Mutating a minibinder against an acyl-CoA thioester hydrolase

The target is an acyl-CoA thioester hydrolase from Pseudomonadota.

Target sequence: MRTQQEFDQAFPVQVNIPVQWGDMDAFGHVNNAVYFKYFETARLAYFNAVGVMEDMQADQLGPILAETHAQFKRALVFPDQIIAGANVLENHEYGFLMQYGVFSQQQQAITTLGTGRIVMVDYNSGKKVKPTEKLLGLIAQLQQSHESA

Starting binder sequence: EYDNWGARIVFDFDDKLNITRITIEANGKTVIFEVKEQVELADGSLDLTTIALDEDGTVLVKDLVLRIPGLDSDVIEPVNGKDEFNKLVPSPQ

Predicted structure:
């Protein structure tokens, strides 16, 4: 089980999210679908922090999700505050492998780890595109700045 | 609390970025949603009319509509058959 310090080192972009009563299923635990919303929130925060959201929208270039995986370690229950984290683990020819994490403040533990395989596409043509040198440079800069902090 | 509990979602696309299949593995169970029709809503989200199959090709549910906020989202919400969807795709307990 990873500590908050390890979580902070692994995830340069983090979002605080309250667990809501309405997120509970019939068994009193956060529903599976809600965890994927946490991953989505962290992923969007990552691209926003990198600084490319407006450029991608303007150029009709952007991500599609080819695959998402989650490993659940502990249940989340209301009340709680969680931290959702995102990072890019690997550059691919036409995209990225991203990693996600969920840290529970109440449990002081990582409850969920996940990955997402991202493919960059031109939304007009439907074709895969290579990540731009600008995007790759901004990702590297964000991660280098995080390691130096 | 959980031991080896995992979930995986795979999206397959055609050459026009239409979603043709969603495969969900959760808690040792696999469900395949073959997409028969895709409708884009005014807000950009997608409604997918699907047939849910097991790994052997047995039809589990016909005409199950799933909503996806966009091609950049892994959030899948049943529109018509939440109980059926939840039985097919278990959540960790």
């Amino acid at each position: 089980m990873r500590t908050q310090q390890e979580f902070d080192q692994a995830f340069p972009v983090q979002v605080n999210i309250p667990v809501q009563w309405g997120d509970m299923d019939a068994f009193g635990h956060v529903n599976n679908a809600v965890y994927f919303k946490y991953f989505e929130t962290a992923r969007l925060a990552y691209f926003n922090a990198v600084g490319v959201m407006e450029d991608m929208q303007a150029d009709q270039l952007g991500p599609i999700l080819a695959e998402t995986h989650a490993q659940f370690k502990r249940a989340l229950v209301f009340p709680d505050q969680i931290i959702a984290g995102a990072n890019v683990l690997e550059n691919h020819e036409y995209g990225f492998l991203m990693q996600y994490g969920v840290f529970s403040q109440q449990q002081q533990a990582i409850t969920t780890l996940g990955t997402g395989r991202i493919v960059m596409v031109d939304y007009n043509s439907g074709k895969k595109v290579k990540p731009t040198e600008k995007l790759l440079g901004l990702i590297a800069q964000l991660q280098q700045s995080h390691e130096s902090a | 609390e959980y031991d080896n509990w995992g979930a995986r979602i795979v999206f397959d696309f055609d050459d026009k970025l239409n979603i043709t299949r969603i495969t969900i593995e959760a808690n040792g169970k696999t469900v395949i949603f073959e997409v028969k029709e895709q409708v884009e809503l005014a807000d950009g989200s997608l409604d997918l009319t699907t047939i849910a199959l097991d790994e052997d090709g047995t039809v589990l549910v016909k005409d199950l509509v799933l909503r996806i906020p966009g091609l950049d989202s892994d959030v899948i919400e049943p529109v018509n058959g939440k109980d059926e969807f939840n039985k097919l795709v278990p959540s960790p307990q």

Every structure and binding effect described here is a computational prediction, not a measurement.

1. Is the binder carrying Tyr2Asp+Phe11Val predicted to bind more poorly than the starting design, our baseline? Yes, it is modelled as a poorer binder, so the baseline stays. The binder's loop residue Tyr2 lies against target residues Phe72 through Ala75 and makes a backbone hydrogen bond to Lys73. Aspartate trades all this for a salt bridge to Arg74. In the binder's first strand, Val11 keeps the backbone bond to the target's Ala66 but no longer reaches Leu65. Losing either ring could explain the result.

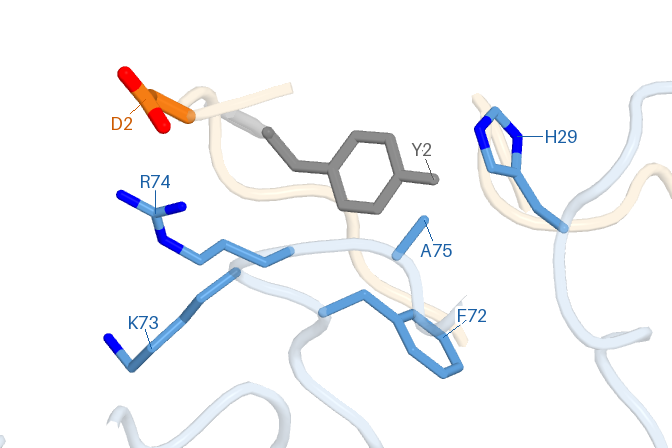
Tyr2Asp beside target His29 and Phe72 through Ala75, with the old side chain gray, the new one orange and the target's residues blue. In every panel, a dashed line is a polar contact in that particular model; the description keeps to bonds found in a majority of the models.

2. How would you characterise the effect of Asp74Leu+Glu77Ala? Unfavourable: predicted binding suffers, and the pair is dropped. At binder loop position 74, leucine keeps the contacts with target Phe36, Leu65 and Thr68 and adds Phe39, but it cannot make aspartate's salt bridge to Arg43 or hydrogen bond to Thr68. Ala77 gives up a salt bridge to the target's Lys37. The extra nonpolar contact apparently does not repay these polar losses.

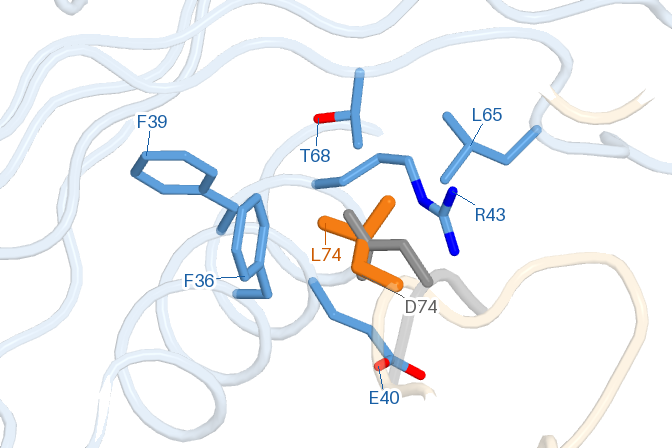
Asp74Leu with target Phe36, Phe39, Glu40, Arg43, Leu65 and Thr68.

3. Might Gly6Ala+Phe11His be expected to bind more poorly? No, it should bind better, and it becomes the baseline. The binder's His11 keeps the backbone bond to target Ala66 and replaces phenylalanine's packing on Leu65 with a hydrogen bond to that residue's backbone. A polar ring may suit this exposed strand edge. Ala6, like glycine, only grazes the target, though it could steady the binder's strand, so neither mutation can take sole credit.

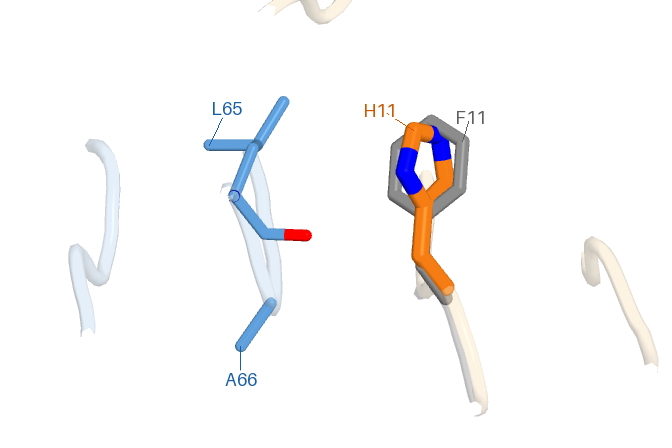
Phe11His with target Leu65 and Ala66.

4. Is the Tyr2Phe+Leu17Ile variant a poorer binder than the new baseline? Yes, the prediction is poorer, and it is set aside. The binder's Phe2 covers the same target residues as tyrosine, but the backbone bond to Lys73 disappears. In another binder loop, Ile17 meets target Val121, Tyr123 and Gly126 just as leucine does. The lost bond may matter, although the contacts do not show why such conservative changes would break it.

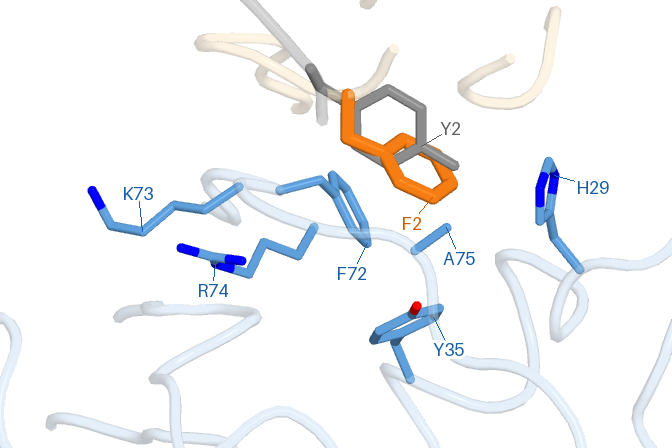
Tyr2Phe with target His29, Tyr35 and Phe72 through Ala75.

5. What effect would you assign to Ile9Leu+Phe13Thr? An unfavourable one: modelled binding weakens, leaving the baseline in place. Both positions lie in the binder's first strand. Leu9 preserves isoleucine's contact with target Phe36 and backbone bond to Thr68. Thr13, however, is too short to hold the contacts that phenylalanine makes with target Ile64 and Leu65, making it the likelier cause.

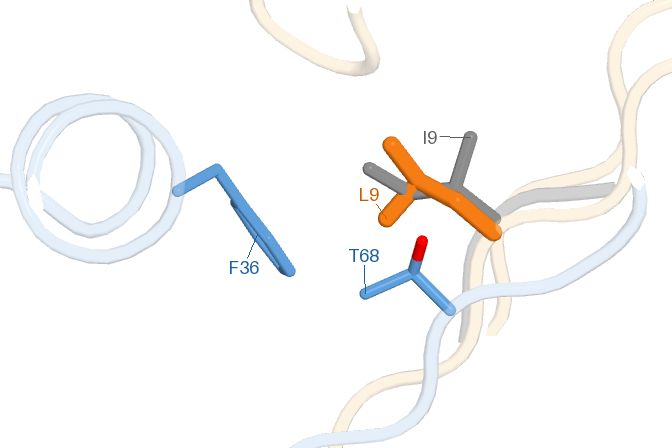
Ile9Leu with target Phe36 and Thr68.

6. Should we expect Ala7Glu+Phe13Glu to bind more poorly? Yes, much poorer binding is expected, and the variant is discarded. Neither glutamate holds a lasting contact: binder position 7 loses its backbone bond to target Ala70, and position 13 leaves Ile64 and Leu65. The binder shifts on the target, also losing the backbone bonds from its Tyr2 and Trp5 and the contact between its Ile9 and target Phe36. Charges facing this largely nonpolar surface probably disrupt the strand pairing.

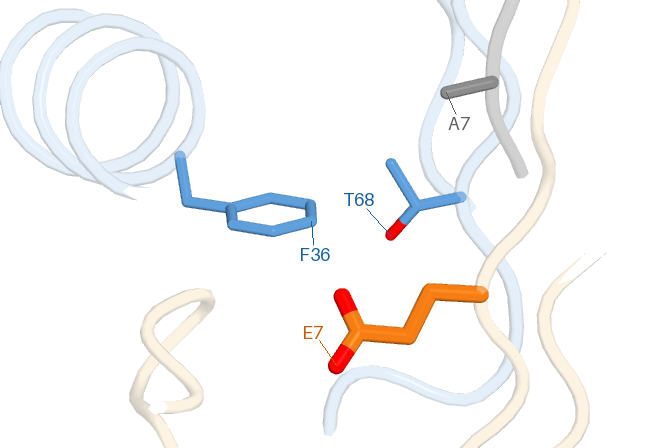
Ala7Glu with target Phe36 and Thr68, the old binder laid onto the new pose.

7. Does Asp15Gly+Val75Asp make a poorer binder than the baseline? Yes, a poorer one by prediction, so it is not kept. Binder loop position 15 only brushes target Ser125 and Gly126 in either form. The binder's Val75 rests on Phe36 and Lys37 of a target helix. Aspartate gains a salt bridge to Lys37 but leaves Phe36 and sits near the negative Glu40, so the new attraction may be outweighed by repulsion and lost packing.

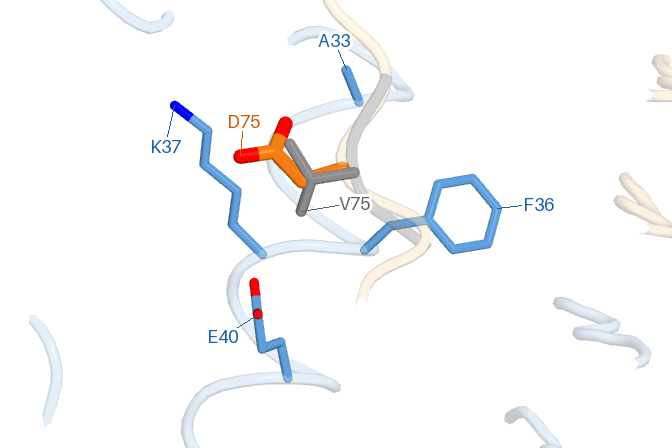
Val75Asp with target Ala33, Phe36, Lys37 and Glu40.

8. How does Leu71Gln+Glu77Asp affect binding? Unfavourably: computed binding suffers, and the baseline stands. The binder's loop residue Leu71 nestles against target Ile64 and Tyr123 and makes a backbone bond to Leu65, whereas polar glutamine only skims this patch. Asp77 keeps glutamate's charge but loses the salt bridge to target Lys37, presumably because it is shorter. Either loss could be responsible.

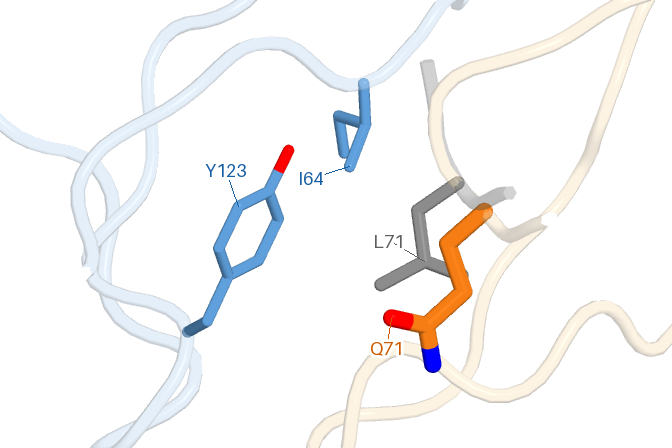
Leu71Gln with target Ile64 and Tyr123.

9. Might Ala7Ile+Gln93Asn be expected to bind more poorly? No, binding should be similar, and the baseline is unchanged. The binder's Ile7 keeps the backbone bond to target Ala70 and reaches Asn32, Phe36 and Phe72. At the binder's tail, Asn93 stays on target Phe27 and adds a hydrogen bond to His29. Meanwhile the binder's Pro92 loses its hold on Asn32 and Phe72, so gains and losses may cancel.

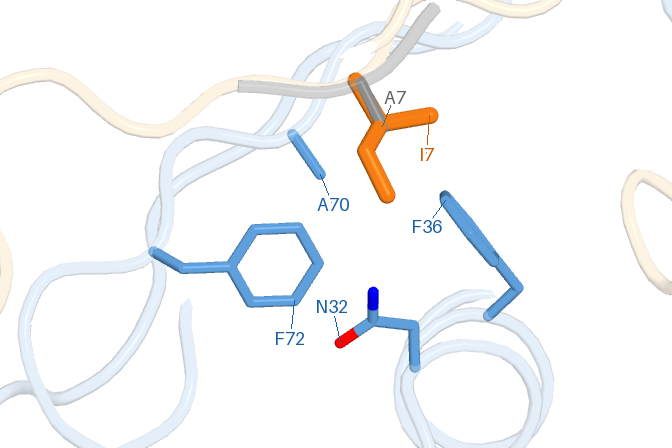
Ala7Ile with target Asn32, Phe36, Ala70 and Phe72.

10. Is Arg8Met+Pro92Arg a poorer binder than the baseline? Yes, it is predicted to be, and it goes no further. In the binder's strand, Met8 touches target His69 but forfeits arginine's salt bridge to Glu67. In the tail, Arg92 lacks proline's compact fit against target Asn32 and Phe72. The binder's Tyr2 also loses part of its grip, so the cost may be spread over several sites.

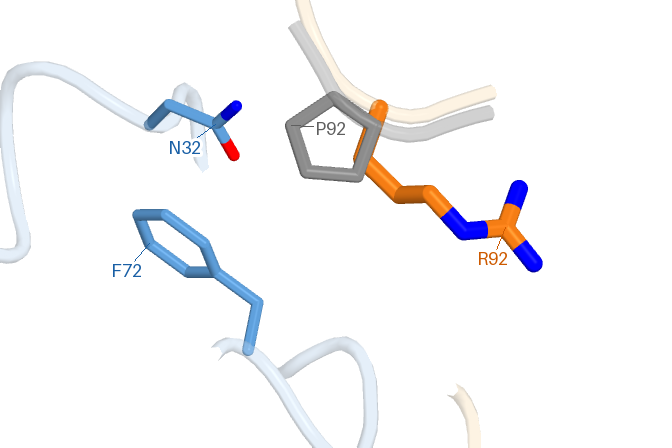
Pro92Arg with target Asn32 and Phe72.

11. How would you describe the effect of Leu71Phe+Asp74Glu? Neutral: predicted binding is essentially unaltered, so the baseline remains. The binder's Phe71 retains leucine's contacts with target Ile64 and Tyr123 and the backbone bond to Leu65. The longer Glu74 exchanges a hydrogen bond to target Thr68 for one to Tyr100 and forms a salt bridge to Arg43, while staying near the like-charged Glu40. Both sites seem to tolerate a larger residue of similar chemistry.

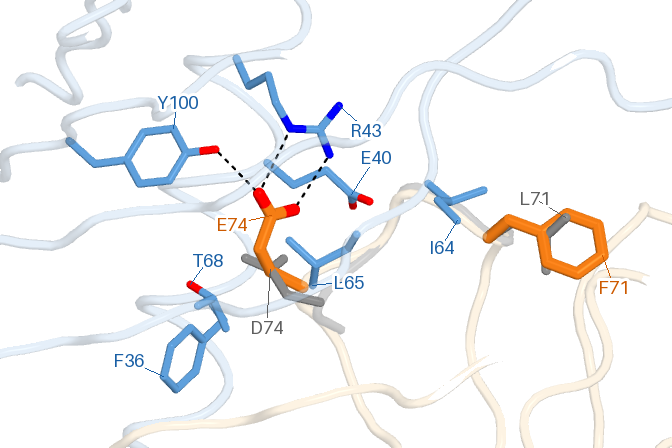
Asp74Glu and Leu71Phe with target Phe36, Glu40, Arg43, Ile64, Leu65, Thr68 and Tyr100.

12. Would you expect Ala7Ile+Phe13Tyr to bind more poorly? No, better binding is expected, and this becomes the baseline. The binder's Ile7 again reaches target Asn32, Phe36 and Phe72. Tyr13 keeps a ring against target Ile64 and Leu65 and adds a hydrogen bond to the Leu65 backbone, while the binder's His11 switches from that bond to packing on Leu65. Ile7 brings no net gain in step 9, which hints at a role for tyrosine, but neither mutation is tested alone.

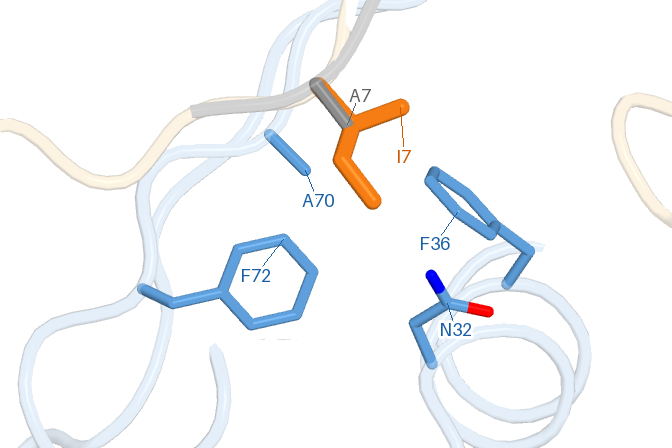
Ala7Ile with target Asn32, Phe36, Ala70 and Phe72.

13. Is the Asp72Gly+Pro90Asp variant a poorer binder than this baseline? Yes, it is computed to be poorer and is not adopted. The binder's Gly72 keeps its backbone bond to target Arg43, removes a charge near Glu40 and swaps packing on Pro63 for a backbone bond. Asp90 loses proline's backbone bond to target Asn32, and the binder's Ser91 and Pro92 each lose a contact too. Proline's rigidity may help hold the tail in place.

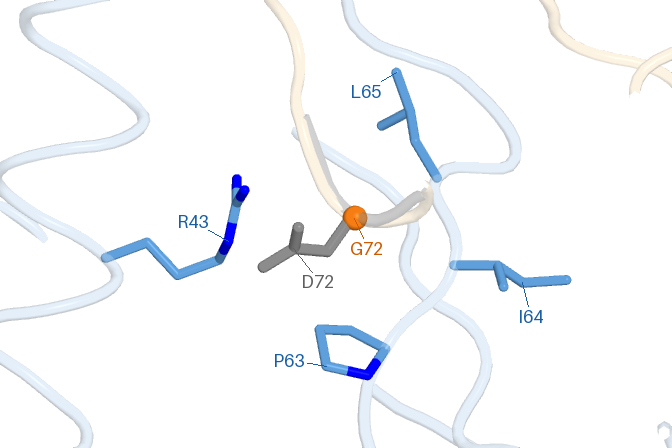
Asp72Gly with target Arg43, Pro63, Ile64 and Leu65.

14. What does Val10Leu+Leu71Ala do to binding? The effect is unfavourable: modelled binding suffers, and the pair is left behind. The binder's Leu10 lies against target Glu67 as valine does. Ala71 loses the contacts with target Ile64 and Tyr123, along with the backbone bond to Leu65. Together with glutamine in step 8 and phenylalanine in step 11, this suggests that position 71 needs nonpolar bulk.

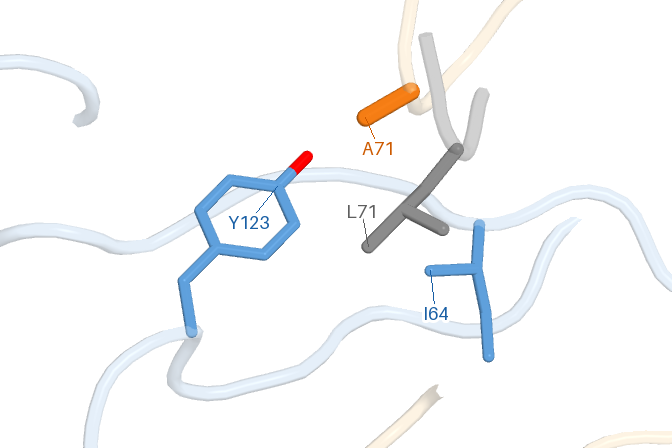
Leu71Ala with target Ile64 and Tyr123.

15. Might Ala6Gln+Asp72Gly be expected to bind more poorly? No, binding should be about the same, and the baseline holds. Where alanine hardly reaches the target, the binder's Gln6 lies against His69 and Gln71 and hydrogen-bonds to His69. Gly72 leaves target Pro63 but keeps the backbone bond to Arg43. This points toward Pro90Asp as the liability in step 13, unless glutamine is masking a cost of glycine here.

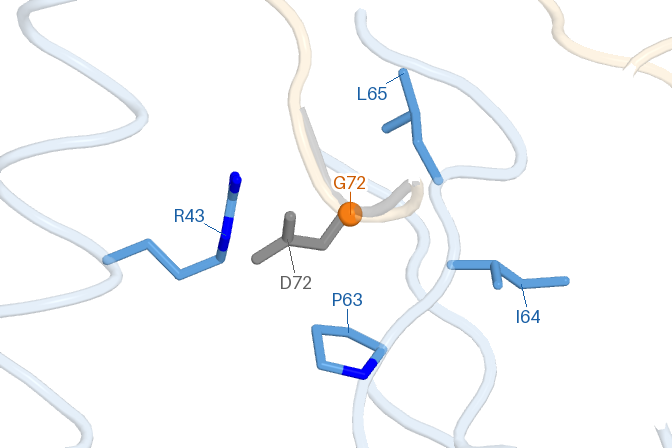
Asp72Gly with target Arg43, Pro63, Ile64 and Leu65.

16. Is Asn4Asp+Ala6Ser a poorer binder than the baseline? No, it is predicted to be equivalent, and the baseline is retained. Binder loop position 4 only grazes target Gln71 with either side chain, while Ser6 gains a contact with His69. Both side chains appear peripheral to the interface, which would explain why so little changes.

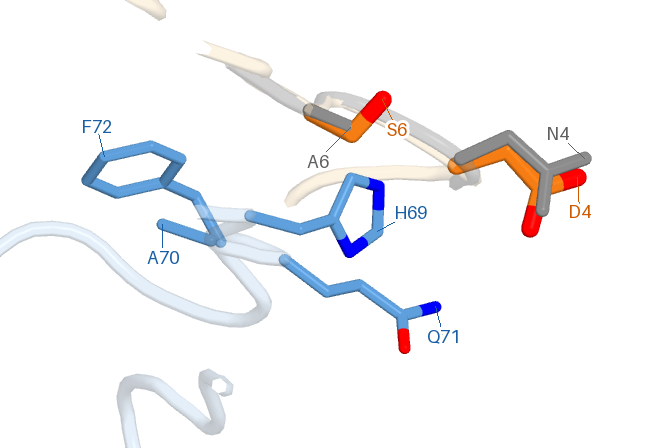
Ala6Ser and Asn4Asp with target His69, Ala70, Gln71 and Phe72.

The best design is the baseline from step 12, carrying Gly6Ala+Ala7Ile+Phe11His+Phe13Tyr. It is predicted to bind far better than the starting design, and its interface is modelled with confidence.

Final binder sequence: EYDNWAIRIVHDYDDKLNITRITIEANGKTVIFEVKEQVELADGSLDLTTIALDEDGTVLVKDLVLRIPGLDSDVIEPVNGKDEFNKLVPSPQ

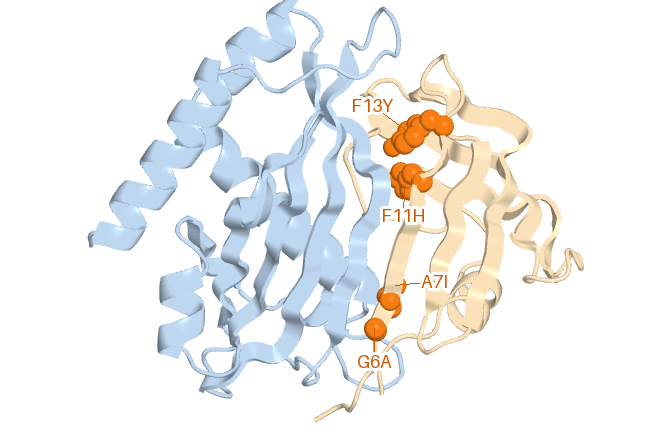
The whole final complex, with the target pale blue, the binder pale orange and the side chains that differ from the start as orange spheres.

So what does this target want? The predictions favor a binder that pairs its backbone with the target strand from Ala66 to Phe72, through binder positions 5, 7, 9 and 11. Along that stretch they favor isoleucines at 7 and 9 against target Phe36, arginine at 8 opposite Glu67, and rings with polar groups, His11 and Tyr13, beside Leu65. At its start, they favor keeping Tyr2 on the target's Lys73 to Ala75 loop.

In the binder's other loops, the predictions favor a large nonpolar residue at 71 for target Ile64 and Tyr123, an acid at 74 near Arg43 and Thr68, valine at 75 on Phe36, and a glutamate at 77 long enough to reach Lys37. Prolines at 90 and 92 appear to seat the tail by target Asn32 and Phe72, while binder positions 4 and 6 seem permissive.

Because the mutations come in pairs, these individual preferences are inferences. The predictions argue against shrinking binder residues 2, 11, 13 or 71, against giving up nonpolar packing for a new salt bridge, and above all against placing acids at both 7 and 13.